User: The target is an archaeal DUF1805 domain-containing protein: MKTQTISLEKGKVTGYCIDLGKAPLLIIQAKKGYVMCGYLNMNAANKIGDIAGKVTGVKTFDEMLNAGVVEVSENAKLTGLTQGMNVKDFLNVLL

The starting binder is an antibody Fv: VH: QVQLVQSGAEVKKPGASVKVSCKASGYPFTDGDMNWVRQAPRQGLEWMGMIDLSDGTTRYAQKFKDRVTMTRDTSTSTVYMELSSLRSEDTAVYYCARPVLDGKTEELKYYWGQGTLVTVSS VL: DIVMTQTPLSLSVTPGQPASISCRSSESVLLNGFFNLLYWYLHKPGQPPQLLIYLGSNRASGVPDRFSGSGSGTDFTLKISRVEAEDVGVYYCMQPHKGRMTFGGGTKVEIK

Predicted structure:
Amino acid sequence: MKTQTISLEKGKVTGYCIDLGKAPLLIIQAKKGYVMCGYLNMNAANKIGDIAGKVTGVKTFDEMLNAGVVEVSENAKLTGLTQGMNVKDFLNVLL
Amino acid sequence: QVQLVQSGAEVKKPGASVKVSCKASGYPFTDGDMNWVRQAPRQGLEWMGMIDLSDGTTRYAQKFKDRVTMTRDTSTSTVYMELSSLRSEDTAVYYCARPVLDGKTEELKYYWGQGTLVTVSS
Amino acid sequence: DIVMTQTPLSLSVTPGQPASISCRSSESVLLNGFFNLLYWYLHKPGQPPQLLIYLGSNRASGVPDRFSGSGSGTDFTLKISRVEAEDVGVYYCMQPHKGRMTFGGGTKVEIK
Repeated sequence: MKTQTISLEKGKVTGYCIDLGKAPLLIIQAKKGYVMCGYLNMNAANKIGDIAGKVTGVKTFDEMLNAGVVEVSENAKLTGLTQGMNVKDFLNVLL
Repeated sequence: QVQLVQSGAEVKKPGASVKVSCKASGYPFTDGDMNWVRQAPRQGLEWMGMIDLSDGTTRYAQKFKDRVTMTRDTSTSTVYMELSSLRSEDTAVYYCARPVLDGKTEELKYYWGQGTLVTVSS
Repeated sequence: DIVMTQTPLSLSVTPGQPASISCRSSESVLLNGFFNLLYWYLHKPGQPPQLLIYLGSNRASGVPDRFSGSGSGTDFTLKISRVEAEDVGVYYCMQPHKGRMTFGGGTKVEIK
């Protein structure tokens, strides 16, 4: 498993990457929530009550950080986080 | 600019139904929820329910659960609230409201329609 | 349902004087230990409700800096440092937690 500290404009987040062979499993975690890749299940995040966003079609942390969020958890919506936000902006809310 | 434009005022008799529309523009229609809130004369704001605009799932306040139906039409970006078995106590201004994140300021704002007066009288 | 209790029910304020409105929720509105799901609105006759404060303490764009929100968990306060004639109306706190939006009973602010 690879881990990486990623500096954003207003703080730091932690990236986690597991190479699964065909595509990596990617998560970028902030203090208050996270962004996850397409391997992970938003329904599970909702049952637990997580504040989460999901992106698809990314293979690196840089691609993830520059992607648009395609799904958000129900609790993320309550904080004002929405689909279409850039991942950096999404994570900045969660620092 | 985000806009919520509601249908015009209506006068109904007790026992009838009313269907109020709310047309949304200026923000992706399927993002988030549409809420319905009313205010009867000399009363506070009262939440009636919501509809998730992405999948049409609804959640109603217990008081209205048996009489209210909320639907959406994604092709026209319009949400509907229908209240049946009207009583004089249902005389109120009905508002649609939705949360919108301002992309520049990252502020969450609730945008409100202009309100629809529904008068229930004999 | 989370019950929102506002006090006072009404205020009569001399122009330029401060006002303070309290909102107490029956359960904590602090989401995941980080976000206070508490909103303040001003409702003037003939207009839709106007958002003043979101997430407990954040002033919405275009809202004068004489408005401030504070508090956490179950106890919240809206303060107006100097009440002006345009501030007349009914103030509501609101929470959207647990998928159900509930409002306080309202506080009517008038100029005397």

Where do they meet?

Expert: Binder residues are marked HC or LC for the heavy or light chain, unmarked residues are the target's, and numbering is sequential along each chain. CDR-L1 lies against K31, K32, I51, L78 and their neighbors. CDR-H3 rests on G80 and M85, and CDR-H2 reaches K77. All the complexes here are models, so every binding outcome is a prediction rather than a measurement.

User: What does LC F34->S do?

Expert: LC F34, in CDR-L1, lies against K31 and K32. With serine, predicted binding is weaker, so the starting design remains the parent, the best so far. The variant cannot be placed reliably, but the ring may be needed to cover the lysines' hydrocarbon stems.

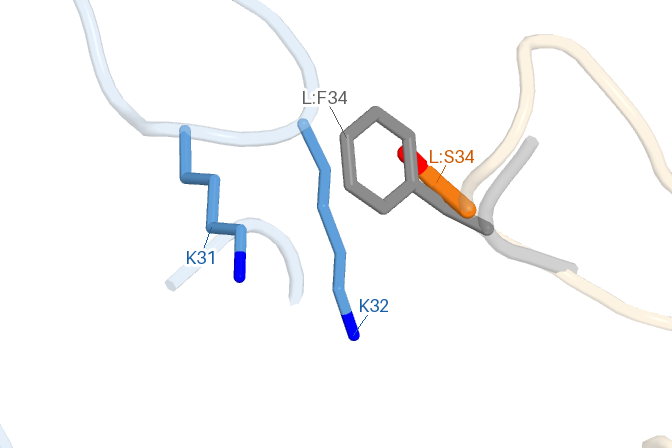
LC F34->S beside K31 and K32, with the old side chain gray, the new one orange and target residues blue. Each close-up shows one of several predicted models, with close polar atoms joined by dashes; some don't hold up in repeat predictions, and the text doesn't count them.

User: And LC P96->N?

Expert: This CDR-L3 proline sits against L78. Predicted affinity increases greatly, and the variant becomes the parent. Asparagine only grazes L78, and HC L108 eases off G80. Meanwhile HC E106 leaves the like-charged D89, forms a salt bridge with K10 and contacts V93. The benefit may therefore be indirect, through a resettling of CDR-H3.

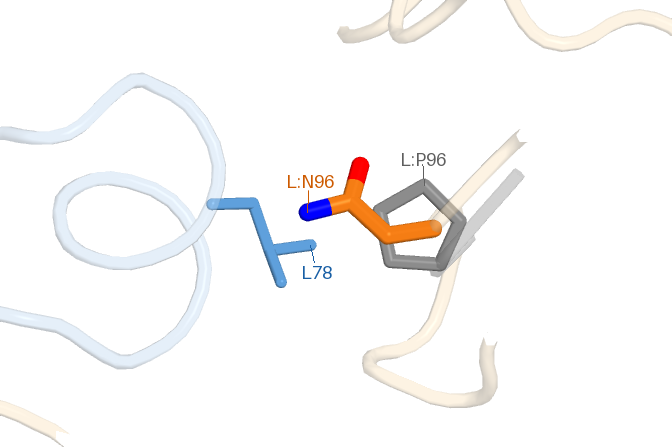
LC P96->N beside L78.

User: What about HC L108->H + LC F35->Y?

Expert: HC L108 in CDR-H3 skims G80, while LC F35 in CDR-L1 nestles among K32, I51, T79, V93 and L94. The pair is computed to be strongly unfavorable and is dropped. Histidine settles on G80, but tyrosine lacks the V93 and L94 contacts, LC N32 loses I51, and HC D52 nears the like-charged E74. A hydroxyl may suit that greasy patch poorly, though this round cannot separate the changes.

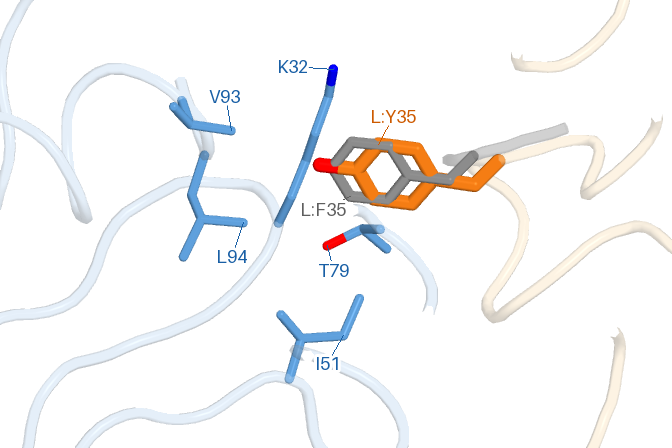
LC F35->Y among K32, I51, T79, V93 and L94.

User: How does HC D52->S fare?

Expert: HC D52, in CDR-H2, forms a salt bridge with K77. Predicted binding is essentially unchanged, and the parent stays. Serine makes no lasting contact, suggesting that the bridge adds little, perhaps because water competes for both charges.

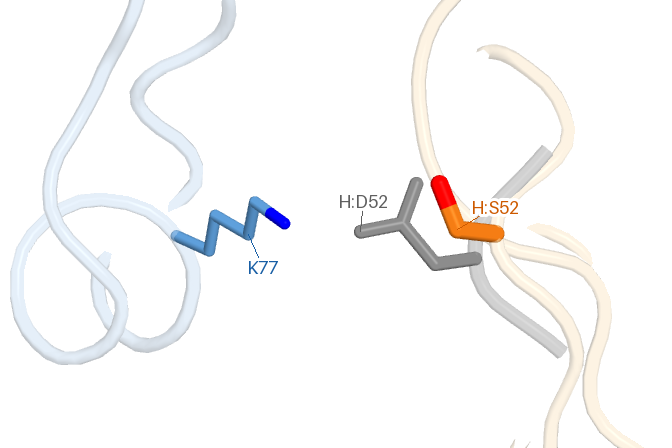
HC D52->S beside K77.

User: And HC T30->Q?

Expert: This CDR-H1 threonine just brushes Q83. The predicted effect is about neutral, so threonine stays. Glutamine touches Q83 just as lightly, as might be expected at the interface's rim. HC E106 slips off V93 and HC D52 approaches E74, with no evident net cost.

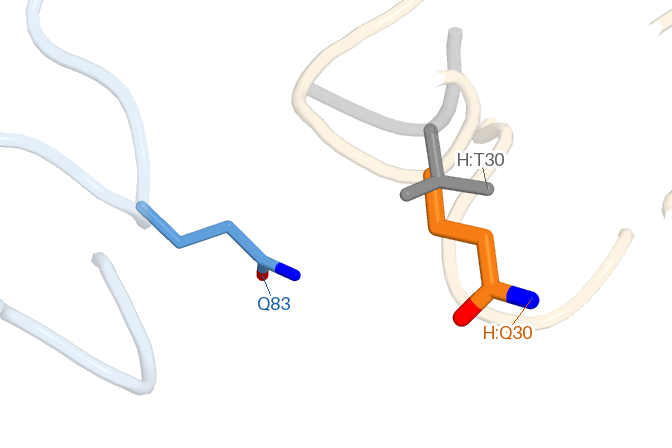
HC T30->Q beside Q83.

User: What happens with LC L55->D?

Expert: LC L55, in CDR-L2, has only a glancing contact with T79. Predicted affinity holds about level, and the parent is retained. Aspartate finds no consistent partner, so this position probably contributes little.

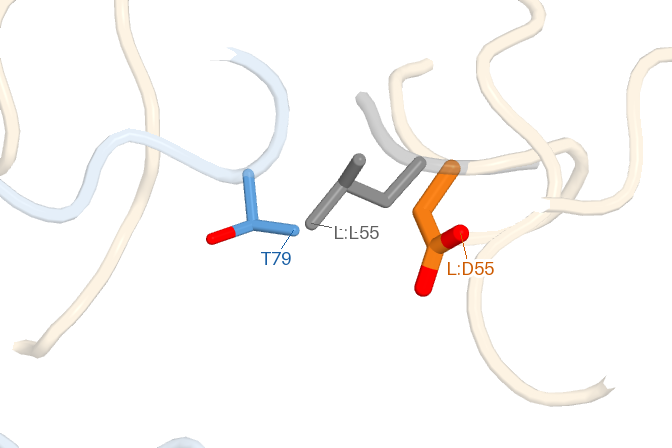
LC L55->D beside T79.

User: What about LC F34->E + LC L37->H?

Expert: Both are in CDR-L1, where LC F34 covers K31 and K32 and LC L37 leans on L78. Predicted binding is much weaker, and neither change is kept. No dependable pose emerges, so the new contacts are unknown. Glutamate might seem a match for lysines, but making two hydrophobic contact residues polar plausibly costs more than any attraction returns. Their separate shares are unclear.

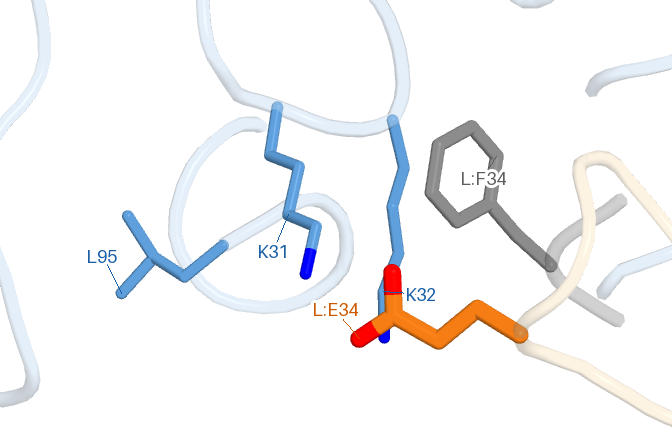
LC F34->E, laid onto the parent's pose, near K31, K32 and L95.

User: And HC G103->T?

Expert: HC G103, in CDR-H3, lies just within reach of M85 and D89. Predicted binding is improved, making this the new parent. Threonine rests against D89, although HC L101 gives up a contact with L81. The added side chain probably fills space that glycine leaves empty, and may also steady the loop.

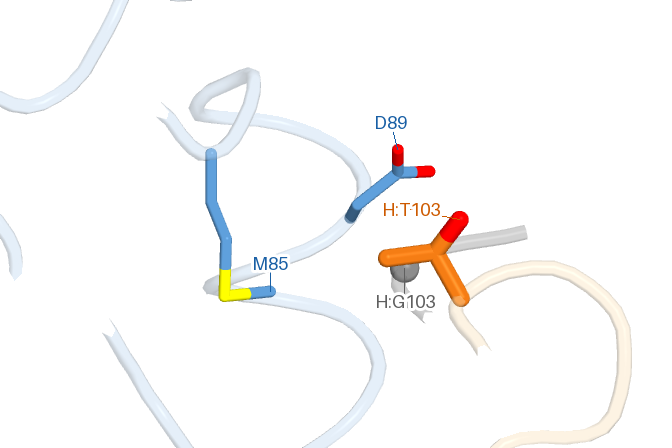
HC G103->T beside M85 and D89.

User: What does HC D31->T + HC E106->L do?

Expert: HC D31 in CDR-H1 sits against T82, and HC E106 in CDR-H3 pairs with K10 and contacts V93. The predicted effect is positive, and both changes join the parent. Threonine keeps the T82 contact, while leucine loses the salt bridge and only skims K10, N92 and V93. These contacts do not explain the gain. Removing two charges might lower the cost of shedding water, but neither change can be credited alone.

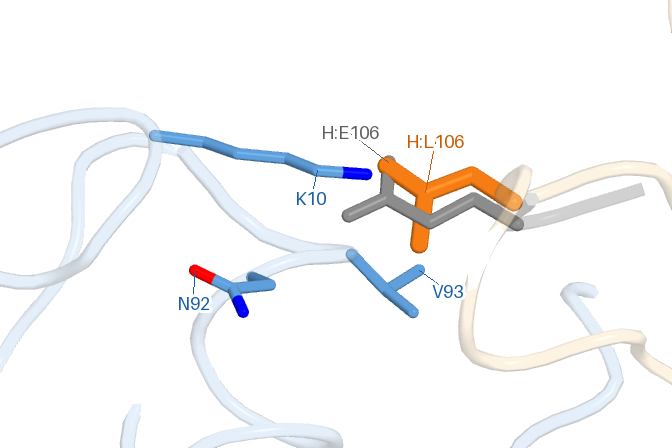
HC E106->L near K10, N92 and V93.

User: How about HC G32->H + HC L101->V?

Expert: HC G32 in CDR-H1 grazes T82, and HC L101 in CDR-H3 lies across G80 and M85. Predicted affinity decreases sharply, so the parent stands. Histidine presses on T82, HC T31 gains a backbone hydrogen bond there, and HC L106 meets D89. However, valine keeps only G80, HC T103 loses D89, and HC D52 nears E74. Valine may be too short to reach M85, or histidine may displace the loops.

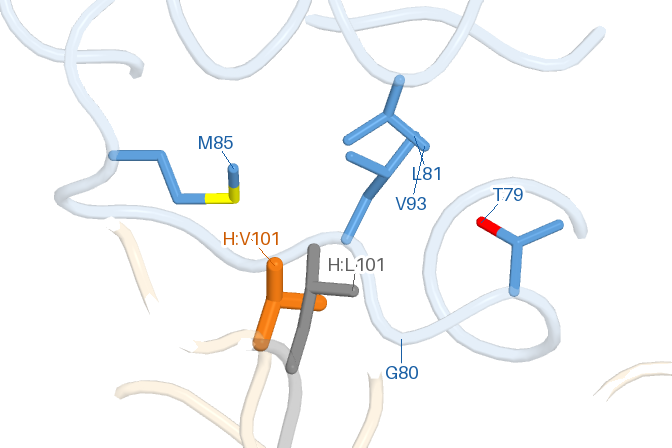
HC L101->V near T79, G80, L81, M85 and V93.

User: And LC H97->L?

Expert: LC H97, in CDR-L3, makes slight contact with L78. Predicted binding is about the same, and histidine stays. Leucine also merely brushes L78, so its hydrophobic surface probably goes unused. LC F35 picks up a V93 contact without apparent benefit.

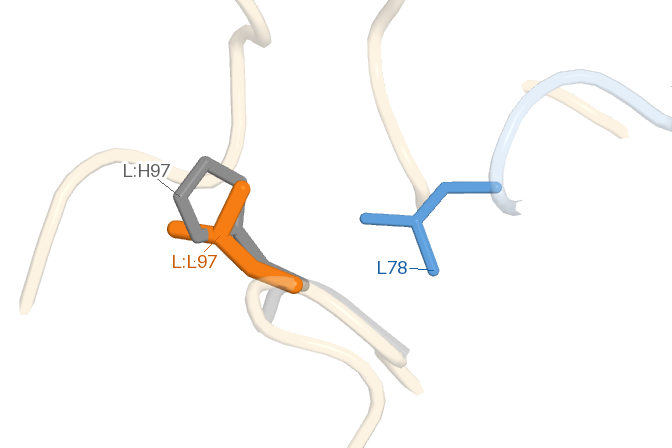
LC H97->L beside L78.

User: What does HC L101->Q do?

Expert: The parent's leucine spans G80 and M85. This change is computed to be unfavorable and is not kept. Glutamine contacts G80 and T82 but misses M85. HC T103 loses D89, while HC K104 forms a salt bridge with it and HC L106 reaches L81. As in the valine round, new contacts appear unable to replace those lost at M85 and by HC T103.

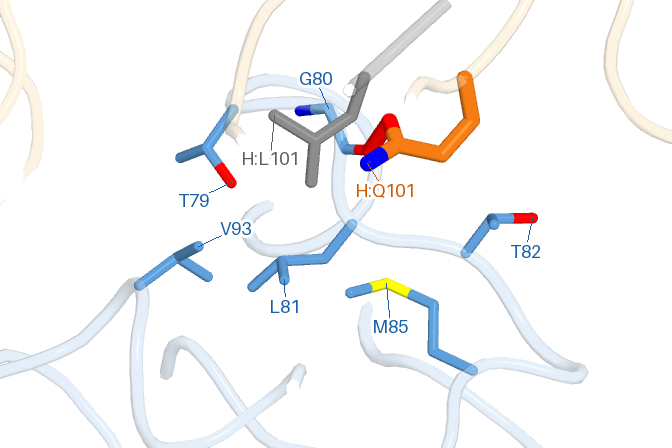
HC L101->Q near T79, G80, L81, T82, M85 and V93.

User: What about HC L108->Y + LC G99->V?

Expert: HC L108 lightly touches L78, T79 and G80, and LC G99 in CDR-L3 grazes L78. The predicted effect is strongly negative, leaving the parent in place. Tyrosine only skims G80 and valine has no stable contact, while HC T103 gains M85 and LC F35 gains V93. The contacts leave so large a drop unexplained. Extra bulk at either position might strain the loops.

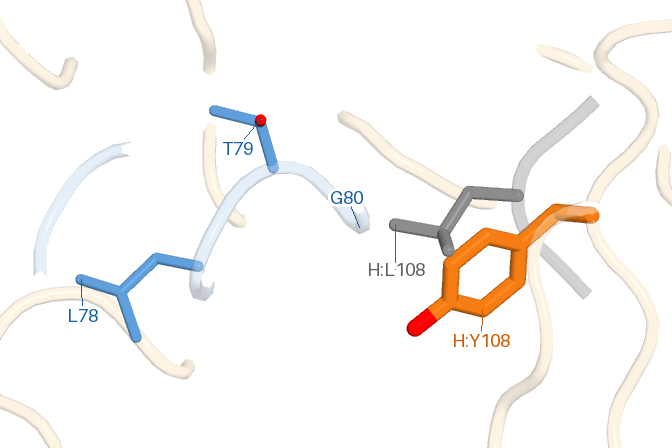
HC L108->Y near L78, T79 and G80.

User: And LC F35->I?

Expert: In this parent, LC F35 contacts K32, I51, T79 and L94. Predicted binding is greatly reduced, so phenylalanine stays. Isoleucine retains only K32 and T79, LC N32 loses I51, and HC T103 loses D89. The tyrosine variant also misses L94, which suggests that this patch needs both a ring's reach and a nonpolar tip.

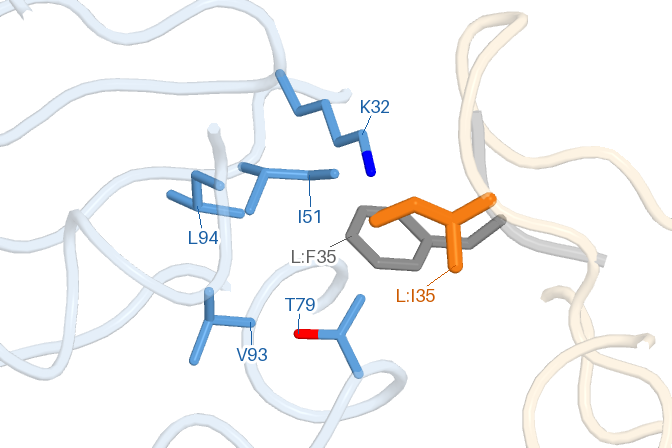
LC F35->I among K32, I51, T79, V93 and L94.

User: How does LC F34->G fare?

Expert: The ring of LC F34 still lies on K31 and K32. Predicted affinity decreases, and the change is set aside. Glycine holds no steady contact, and LC N32 trades its packing against I51 for a hydrogen bond to the I48 backbone. Together with the serine and glutamate rounds, this suggests that the ring supplies useful packing and may help position CDR-L1.

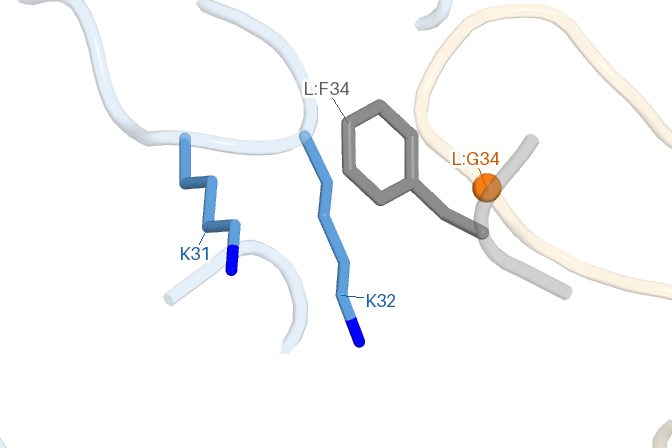
LC F34->G beside K31 and K32.

User: Which design is best overall?

Expert: It carries LC P96->N + HC G103->T + HC D31->T + HC E106->L. Its predicted binding is much stronger than the starting design's, and its interface is modeled with confidence.

Its sequence is: VH: QVQLVQSGAEVKKPGASVKVSCKASGYPFTTGDMNWVRQAPRQGLEWMGMIDLSDGTTRYAQKFKDRVTMTRDTSTSTVYMELSSLRSEDTAVYYCARPVLDTKTLELKYYWGQGTLVTVSS VL: DIVMTQTPLSLSVTPGQPASISCRSSESVLLNGFFNLLYWYLHKPGQPPQLLIYLGSNRASGVPDRFSGSGSGTDFTLKISRVEAEDVGVYYCMQNHKGRMTFGGGTKVEIK

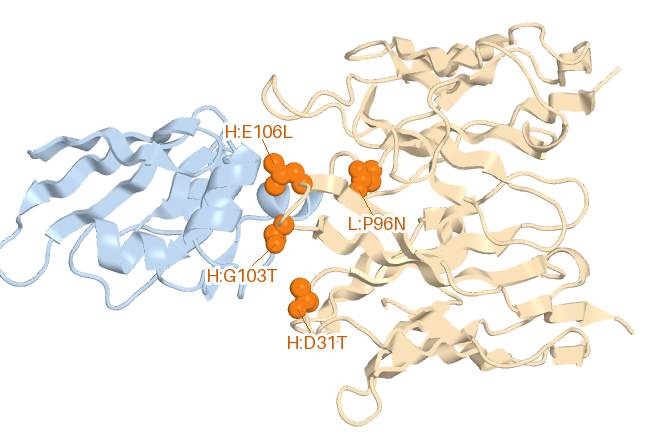
The whole final complex, with the target pale blue, the binder pale orange and side chains that differ from the start as orange spheres.

User: What does this target want from a binder?

Expert: The predictions favor hydrophobic packing from CDR-L1 and CDR-H3. The clearest preferences are LC F35 reaching I51 and L94, LC F34 covering K31 and K32, and HC L101 spanning G80 and M85. They also favor threonine over glycine at HC position 103, against D89, and strongly favor asparagine over proline at LC position 96, apparently for indirect reasons. HC T31 and HC L106 are favored as a pair over the original acidic residues.

The modeled interface also includes LC L31 on I51 and N75, LC L37 on L78, and backbone hydrogen bonds linking LC N32 to G49 and HC K104 to K10, though no round isolates their value. HC T30, HC D52, LC L55 and LC H97 each tolerate the one substitution tried.

For predicted affinity, avoid shrinking either CDR-L1 phenylalanine or making HC L101 polar, and be wary of enlarging HC L108 and LC G99 together. Salt bridges are an unreliable guide here: the predictions more consistently favor nonpolar side chains large enough to reach their partners.